Engineer: The target is a Clan AA aspartic protease from a Chloroflexota bacterium, possibly just one domain of it: MDGVMSAIREPVVPLGLFGGTSVRFVDAVIDTAFTGWLTLPPEIVADMGLRSAGVRHGALADGREVAFDSYYVTVMLDGDPHRVIAQVAPPPALAGMELFDGYVICIEDSPGGAVTIRPS

The starting design is a minibinder of 91 residues: NIRENLLIDALDELMEYIEEKVKSGEIEAKIFMISDDDDKPLAIILKNVNEEHAKKAIELLDKLAKDENVKSVGSDFDEKHGLMAILIKLK

Predicted starting complex, target first:
Amino acid sequence: MDGVMSAIREPVVPLGLFGGTSVRFVDAVIDTAFTGWLTLPPEIVADMGLRSAGVRHGALADGREVAFDSYYVTVMLDGDPHRVIAQVAPPPALAGMELFDGYVICIEDSPGGAVTIRPS
Amino acid sequence: NIRENLLIDALDELMEYIEEKVKSGEIEAKIFMISDDDDKPLAIILKNVNEEHAKKAIELLDKLAKDENVKSVGSDFDEKHGLMAILIKLK
Repeated sequence: MDGVMSAIREPVVPLGLFGGTSVRFVDAVIDTAFTGWLTLPPEIVADMGLRSAGVRHGALADGREVAFDSYYVTVMLDGDPHRVIAQVAPPPALAGMELFDGYVICIEDSPGGAVTIRPS
Repeated sequence: NIRENLLIDALDELMEYIEEKVKSGEIEAKIFMISDDDDKPLAIILKNVNEEHAKKAIELLDKLAKDENVKSVGSDFDEKHGLMAILIKLK
């Protein structure tokens, strides 16, 4: 699957999200410091009618543990469906290291540079 | 007999349109069932989709949504990336 480096040098990828009665593309920033699957803004979770996964604990980049409202969602990753747990957080949506387990991420680190995700 | 295996004519029309555009090289498609959902919905991802492809797909999906055997239809068109996603749940 393919994404692009933003003007502020964030690696952005369009994720196809499936859940509840809906489907939606969301631009997510790949964040190597985030060890979960995905964060989603509360508006997207509400609009999609996702099923609650309860309150779950996640680690911040500095190692602090916090509680997040969490929801089940299916993410298309290079054409393969992955059922994951999304944590509710303010925008932007973040794609974390758990989502990319078994994948290779290649980043051309310049504005407009290619971002690619392929199975390893 | 092909029609004995297909319960919904509007789904056939959608799948024939997609197949035609894949065969012509205009679009790419991946089709799968979401096995983790209780309803096991049919999901479709289309690549290299333009506004004309999306408009036609939505027209066919609107027909499909009216079928008595269809529970729900969802779609999203990401024009910026030329991507379209479709979700179909059957009764």

How does it sit?

Analyst: Every structure and binding effect here comes from computation rather than measurement. The binder lays four strands against the target. Its I34, A43, I45, A85 and L87 gather around target F18, while D76, D78, L83 and A85 meet target F25. Binder F32 rests on target M76 and P81. Binder D76 and K89 hydrogen-bond to the backbone of target F25 and G20, respectively, and binder K80 forms a salt bridge with target D27.

Engineer: Take residues as the binder's unless we say target. What do I34A, D36M and D37P do?

Analyst: That design ranks lower. Shortening I34 removes its contact with target F18. M36 moves from target R83 onto that ring, and P37 meets target R83 instead. Losing the isoleucine's hydrophobic bulk may be the cost, though no change is isolated.

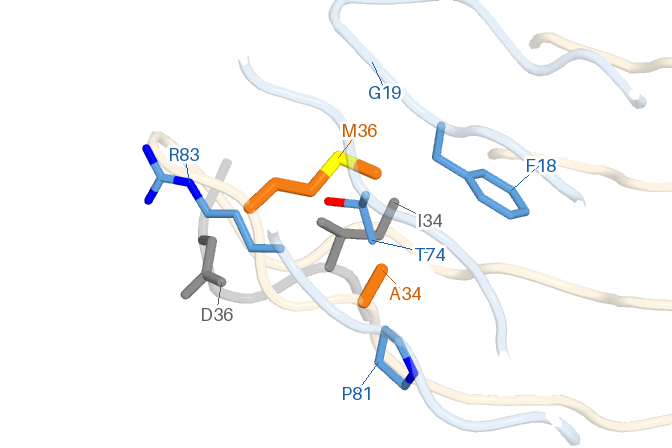
D36M and I34A near target F18, P81 and R83, with old side chains gray, new ones orange and target residues blue. In every panel, a dashed line is a polar contact in that particular model; the text goes by what most predictions agree on, which may be fewer bonds.

Engineer: And I34L alone?

Analyst: It ranks about level with the baseline, which remains the starting design. Leucine lies against target F18 as isoleucine does, so either shape seems acceptable.

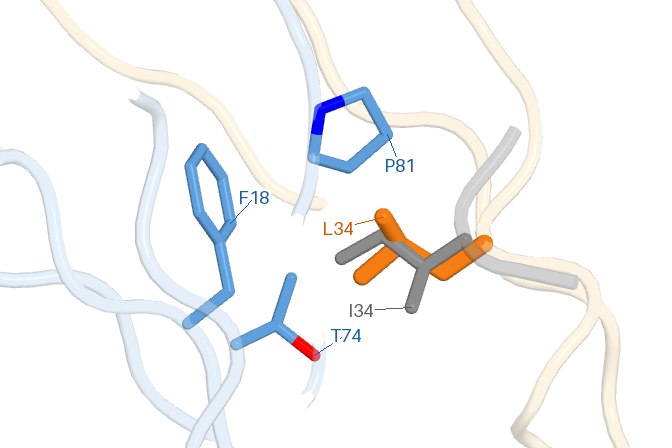
I34L beside target F18, T74 and P81.

Engineer: What about G74Y, D78S and K89E?

Analyst: Together they are expected to hurt. The tyrosine reaches target T21 and S22. S78 stays on target F25 and removes a negative charge near target D27, which gains a hydrogen bond from H81. But glutamate cannot donate the lysine's hydrogen bond to the backbone of target G20, which may contribute to the drop.

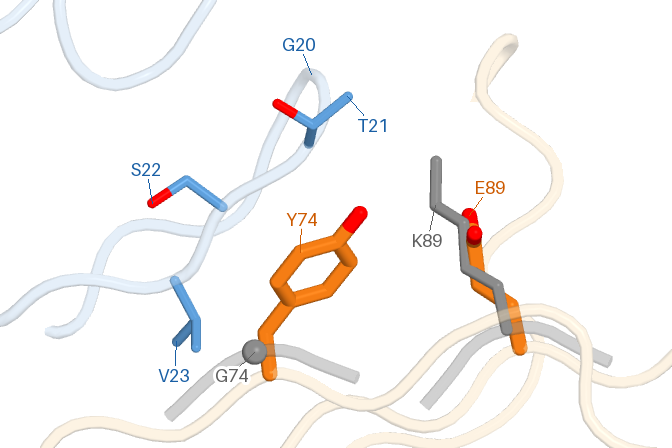
G74Y and K89E with target G20, T21, S22 and V23.

Engineer: Suppose K89E comes with D76E and K80R.

Analyst: The result is a poorer predicted binder. R80 preserves the salt bridge to target D27, but the backbone hydrogen bonds from positions 76 and 89 both disappear. L87 also leaves target F18 and V23. Conserving charge at 76 and 80 apparently isn't enough to preserve the fit.

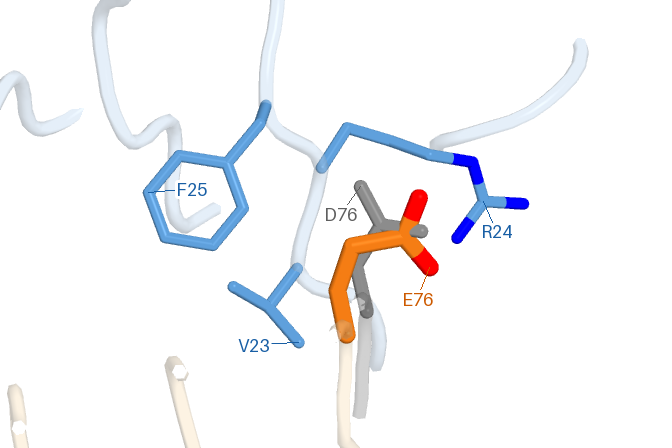
D76E beside target V23, R24 and F25.

Engineer: How does S75P fare?

Analyst: It ranks far lower. Both residues only graze target V23, and the one contact lost is between L87 and target F18. Proline lacks a backbone amide hydrogen and restricts the chain's shape, so it probably distorts the binder's third strand.

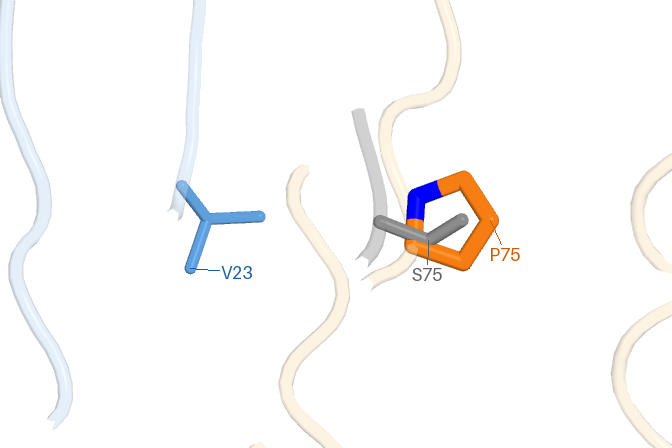
S75P next to target V23.

Engineer: And D76P with L87S?

Analyst: That design is far less likely to bind, by the model. In the baseline, D76 bonds to the backbone of target F25, and L87 covers target F18, T21 and V23. The variant cannot be placed reliably, so its contacts are unknown. A proline within a strand and a small polar residue at a hydrophobic position are both plausible causes.

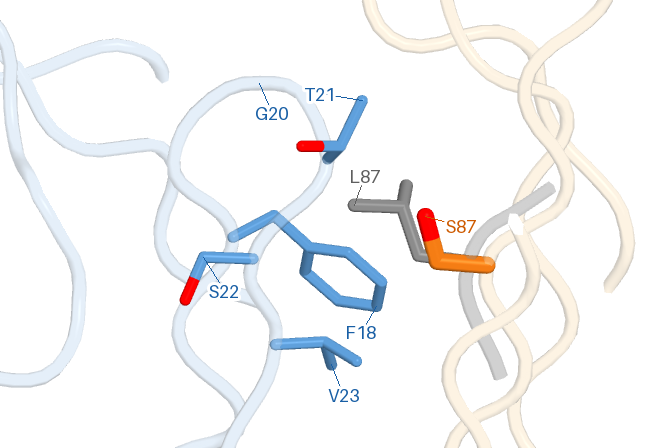
L87S with target F18, T21 and V23.

Engineer: What happens with D36G, H81R and L87I?

Analyst: The ranking is essentially unchanged, and the baseline stays. R81 takes over the salt bridge to target D27 from K80. G36 largely lets go of target R83, which pairs with D37 instead. I87 still covers target F18 and V23. These look like even trades.

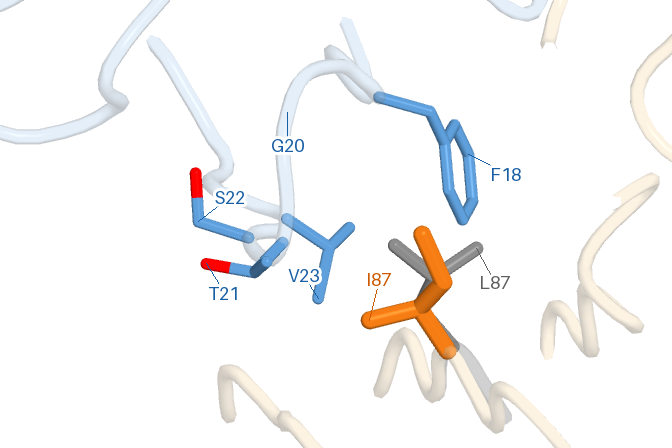
L87I near target F18, S22 and V23.

Engineer: What about G74Y paired with M84N?

Analyst: It is far inferior by the score. Where glycine only brushes target V23, Y74 contacts target T21 and S22 and bonds to the former's backbone. Position 84 hardly meets target F25 either way, so the contacts don't explain the fall. Asparagine may destabilize the binder's own fourth strand.

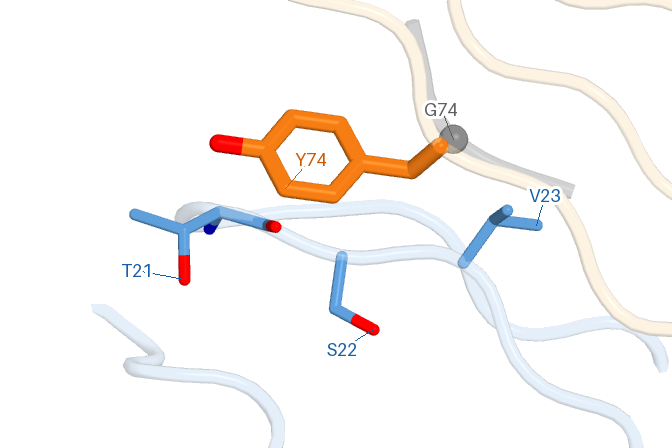
G74Y beside target T21, S22 and V23.

Engineer: How do D76N, L83F and L87A compare?

Analyst: They make a poorer predicted binder. F83 keeps the leucine's partners, target P14 and F25. However, N76 lacks the backbone bond to target F25, the shorter A87 no longer reaches target V23, and K89 loses its bond to target G20. A new hydrogen bond from S72 to target T21 seems insufficient compensation.

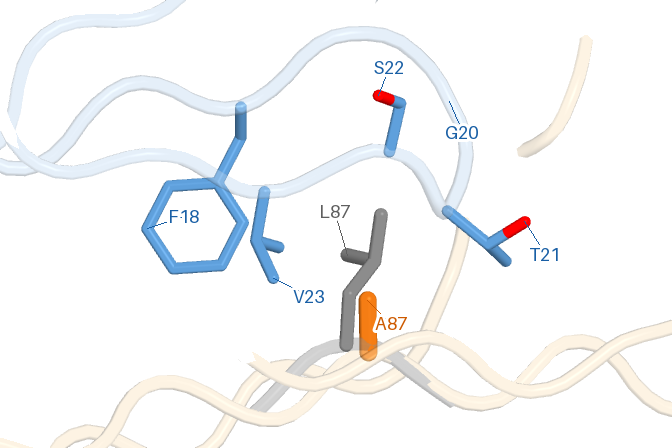
L87A with target F18, T21 and V23.

Engineer: And D76E, D78M and I86S?

Analyst: This combination ranks lower. Here E76 keeps the backbone bond to target F25 and adds a salt bridge with target R24, while M78 removes the like charge near target D27. Against those apparent gains, L87 loses target V23. Position 86 has little target contact, so any cost of serine may lie in the binder's fold.

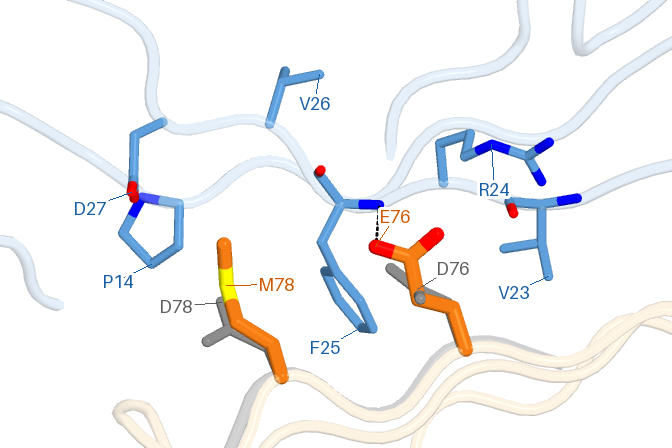
D76E and D78M near target R24, F25 and D27.

Engineer: What do G74Y, S75A and M84I give?

Analyst: A design less likely to bind, by the model. Y74 again meets target T21 and S22, while positions 75 and 84 remain marginal to the interface. The contacts offer no clear cause. All three designs with G74Y rank lower, which casts suspicion on it, although it never appears alone.

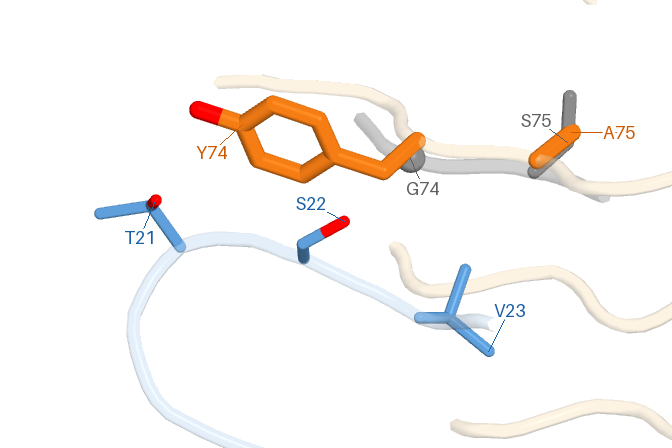
G74Y and S75A with target T21, S22 and V23.

Engineer: What about I45V by itself?

Analyst: It is comparable by the score, so the starting design is still the baseline. Valine is one carbon smaller but retains the contacts with target F18 and M76, which probably explains the tolerance.

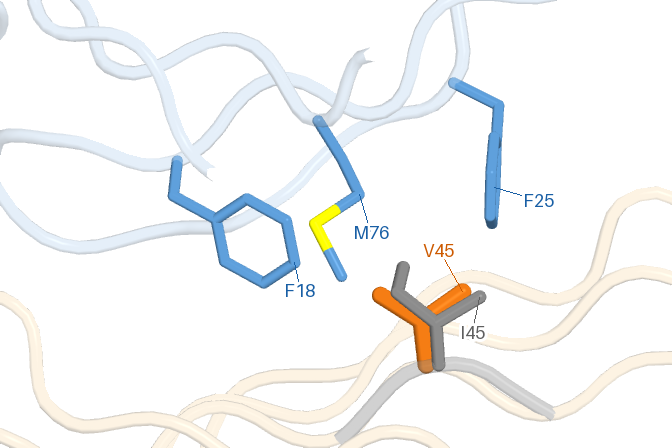
I45V beside target F18, F25 and M76.

Engineer: How about D36I with A85G?

Analyst: That design ranks far higher and becomes the baseline. Position 36 leaves target R83 to lie across target F18, G19 and G20. G85 gives up the alanine's packing against target F18, V23 and F25, and L87 loses target V23. Meanwhile, I34 gains target P81, and D37 forms a salt bridge with target R51.

Isoleucine plausibly suits the aromatic ring and neighboring glycines better than a charged aspartate, and removing the methyl at 85 may let the binder settle differently. Neither change can take sole credit. The earlier design with M36 also reaches target F18 yet ranks lower, so side-chain shape or the accompanying changes probably matter.

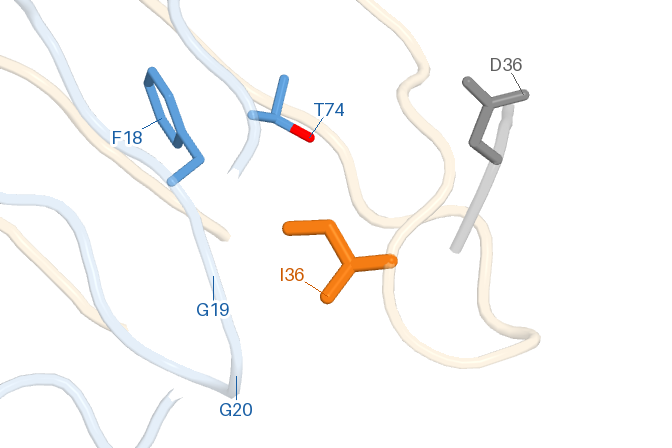
D36I near target F18, G19 and G20, with the old binder laid onto the new pose.

Engineer: From there, what do P41M, I44V and I45M do?

Analyst: They are expected to help, and all three carry forward. In this baseline I45 touches target F18, F25 and M76, and M45 keeps the latter two. M41 gains a faint contact with target G20 and T21, V44 stays peripheral, and K89 loses its backbone bond. Those contacts don't account for the gain. Flexible methionine may fit better at 45, or replacing proline may ease the second strand.

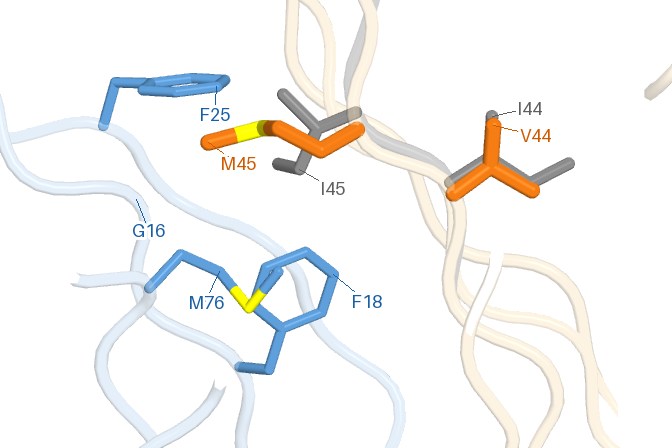
I45M and I44V with target F18, F25 and M76.

Engineer: And F32N?

Analyst: It gives a better predicted binder and is kept in the baseline. Phenylalanine rests against target M76, G79 and P81. Asparagine keeps target P81 and hydrogen-bonds to the backbone of target G79. Nearby, K30 gains a backbone bond to target D78 and a salt bridge with target D80, and M45 reaches target G79. This single change earns the credit, probably because a smaller polar side chain suits the loop's exposed backbone.

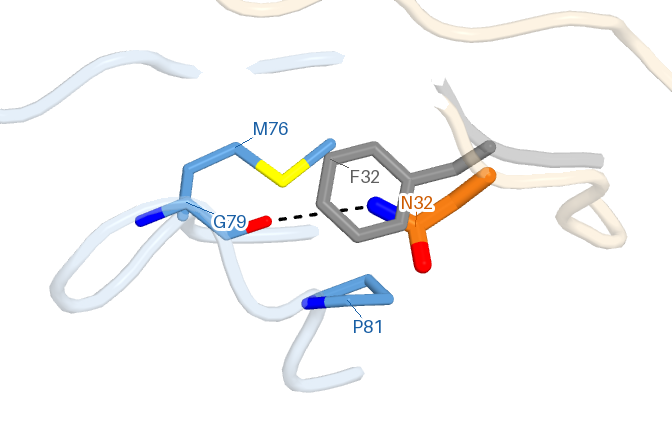
F32N beside target M76, G79 and P81.

Engineer: What about I36S with D78V?

Analyst: The pair is inferior by the score and is dropped. Serine loses the isoleucine's hold on target F18, G19 and G20, and both D37 and D38 lose target R51. V78 stays on target F25, while K80 and H81 gain polar contacts with target D27. The lost packing at 36 likely outweighs those gains, though valine may share the blame.

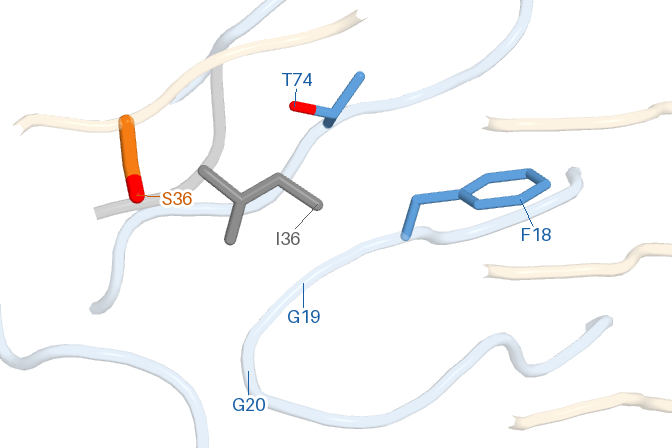
I36S near target F18, G19 and G20.

Engineer: Which design is best overall?

Analyst: The one carrying F32N, D36I, P41M, I44V, I45M and A85G. It ranks far higher than the start, and its interface is predicted with confidence. Its sequence is: NIRENLLIDALDELMEYIEEKVKSGEIEAKINMISIDDDKMLAVMLKNVNEEHAKKAIELLDKLAKDENVKSVGSDFDEKHGLMGILIKLK

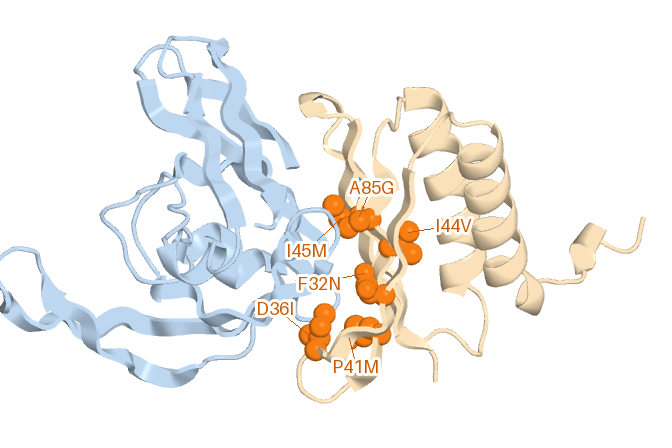
The whole final complex, with the target pale blue, the binder pale orange and side chains that differ from the start as orange spheres.

Engineer: So what does this target want from a binder?

Analyst: The predictions favor hydrophobic cover over target F18, F25 and M76, supplied by I36, A43, M45, L83 and L87, with I34 on target P81. Isoleucine at 36 is favored together with glycine at 85, and similar aliphatic side chains are tolerated at 34, 45 and 87. At the target loop from D78 to D80, they favor polar partners, N32 and K30. D76 supplies a hydrogen bond to the backbone of target F25, and the acidic D37 and D38 meet target R51.

They disfavor proline in the third strand, most clearly at 75. With less certainty, because the changes come in groups, they also disfavor tyrosine at 74, glutamate at 89, replacing D76, polar residues at 84 or 86, and small side chains in place of I34, I36 or L87. Removing the like charge at binder position 78 looks attractive, yet every design that does so ranks lower. An added contact does not by itself make a better predicted binder.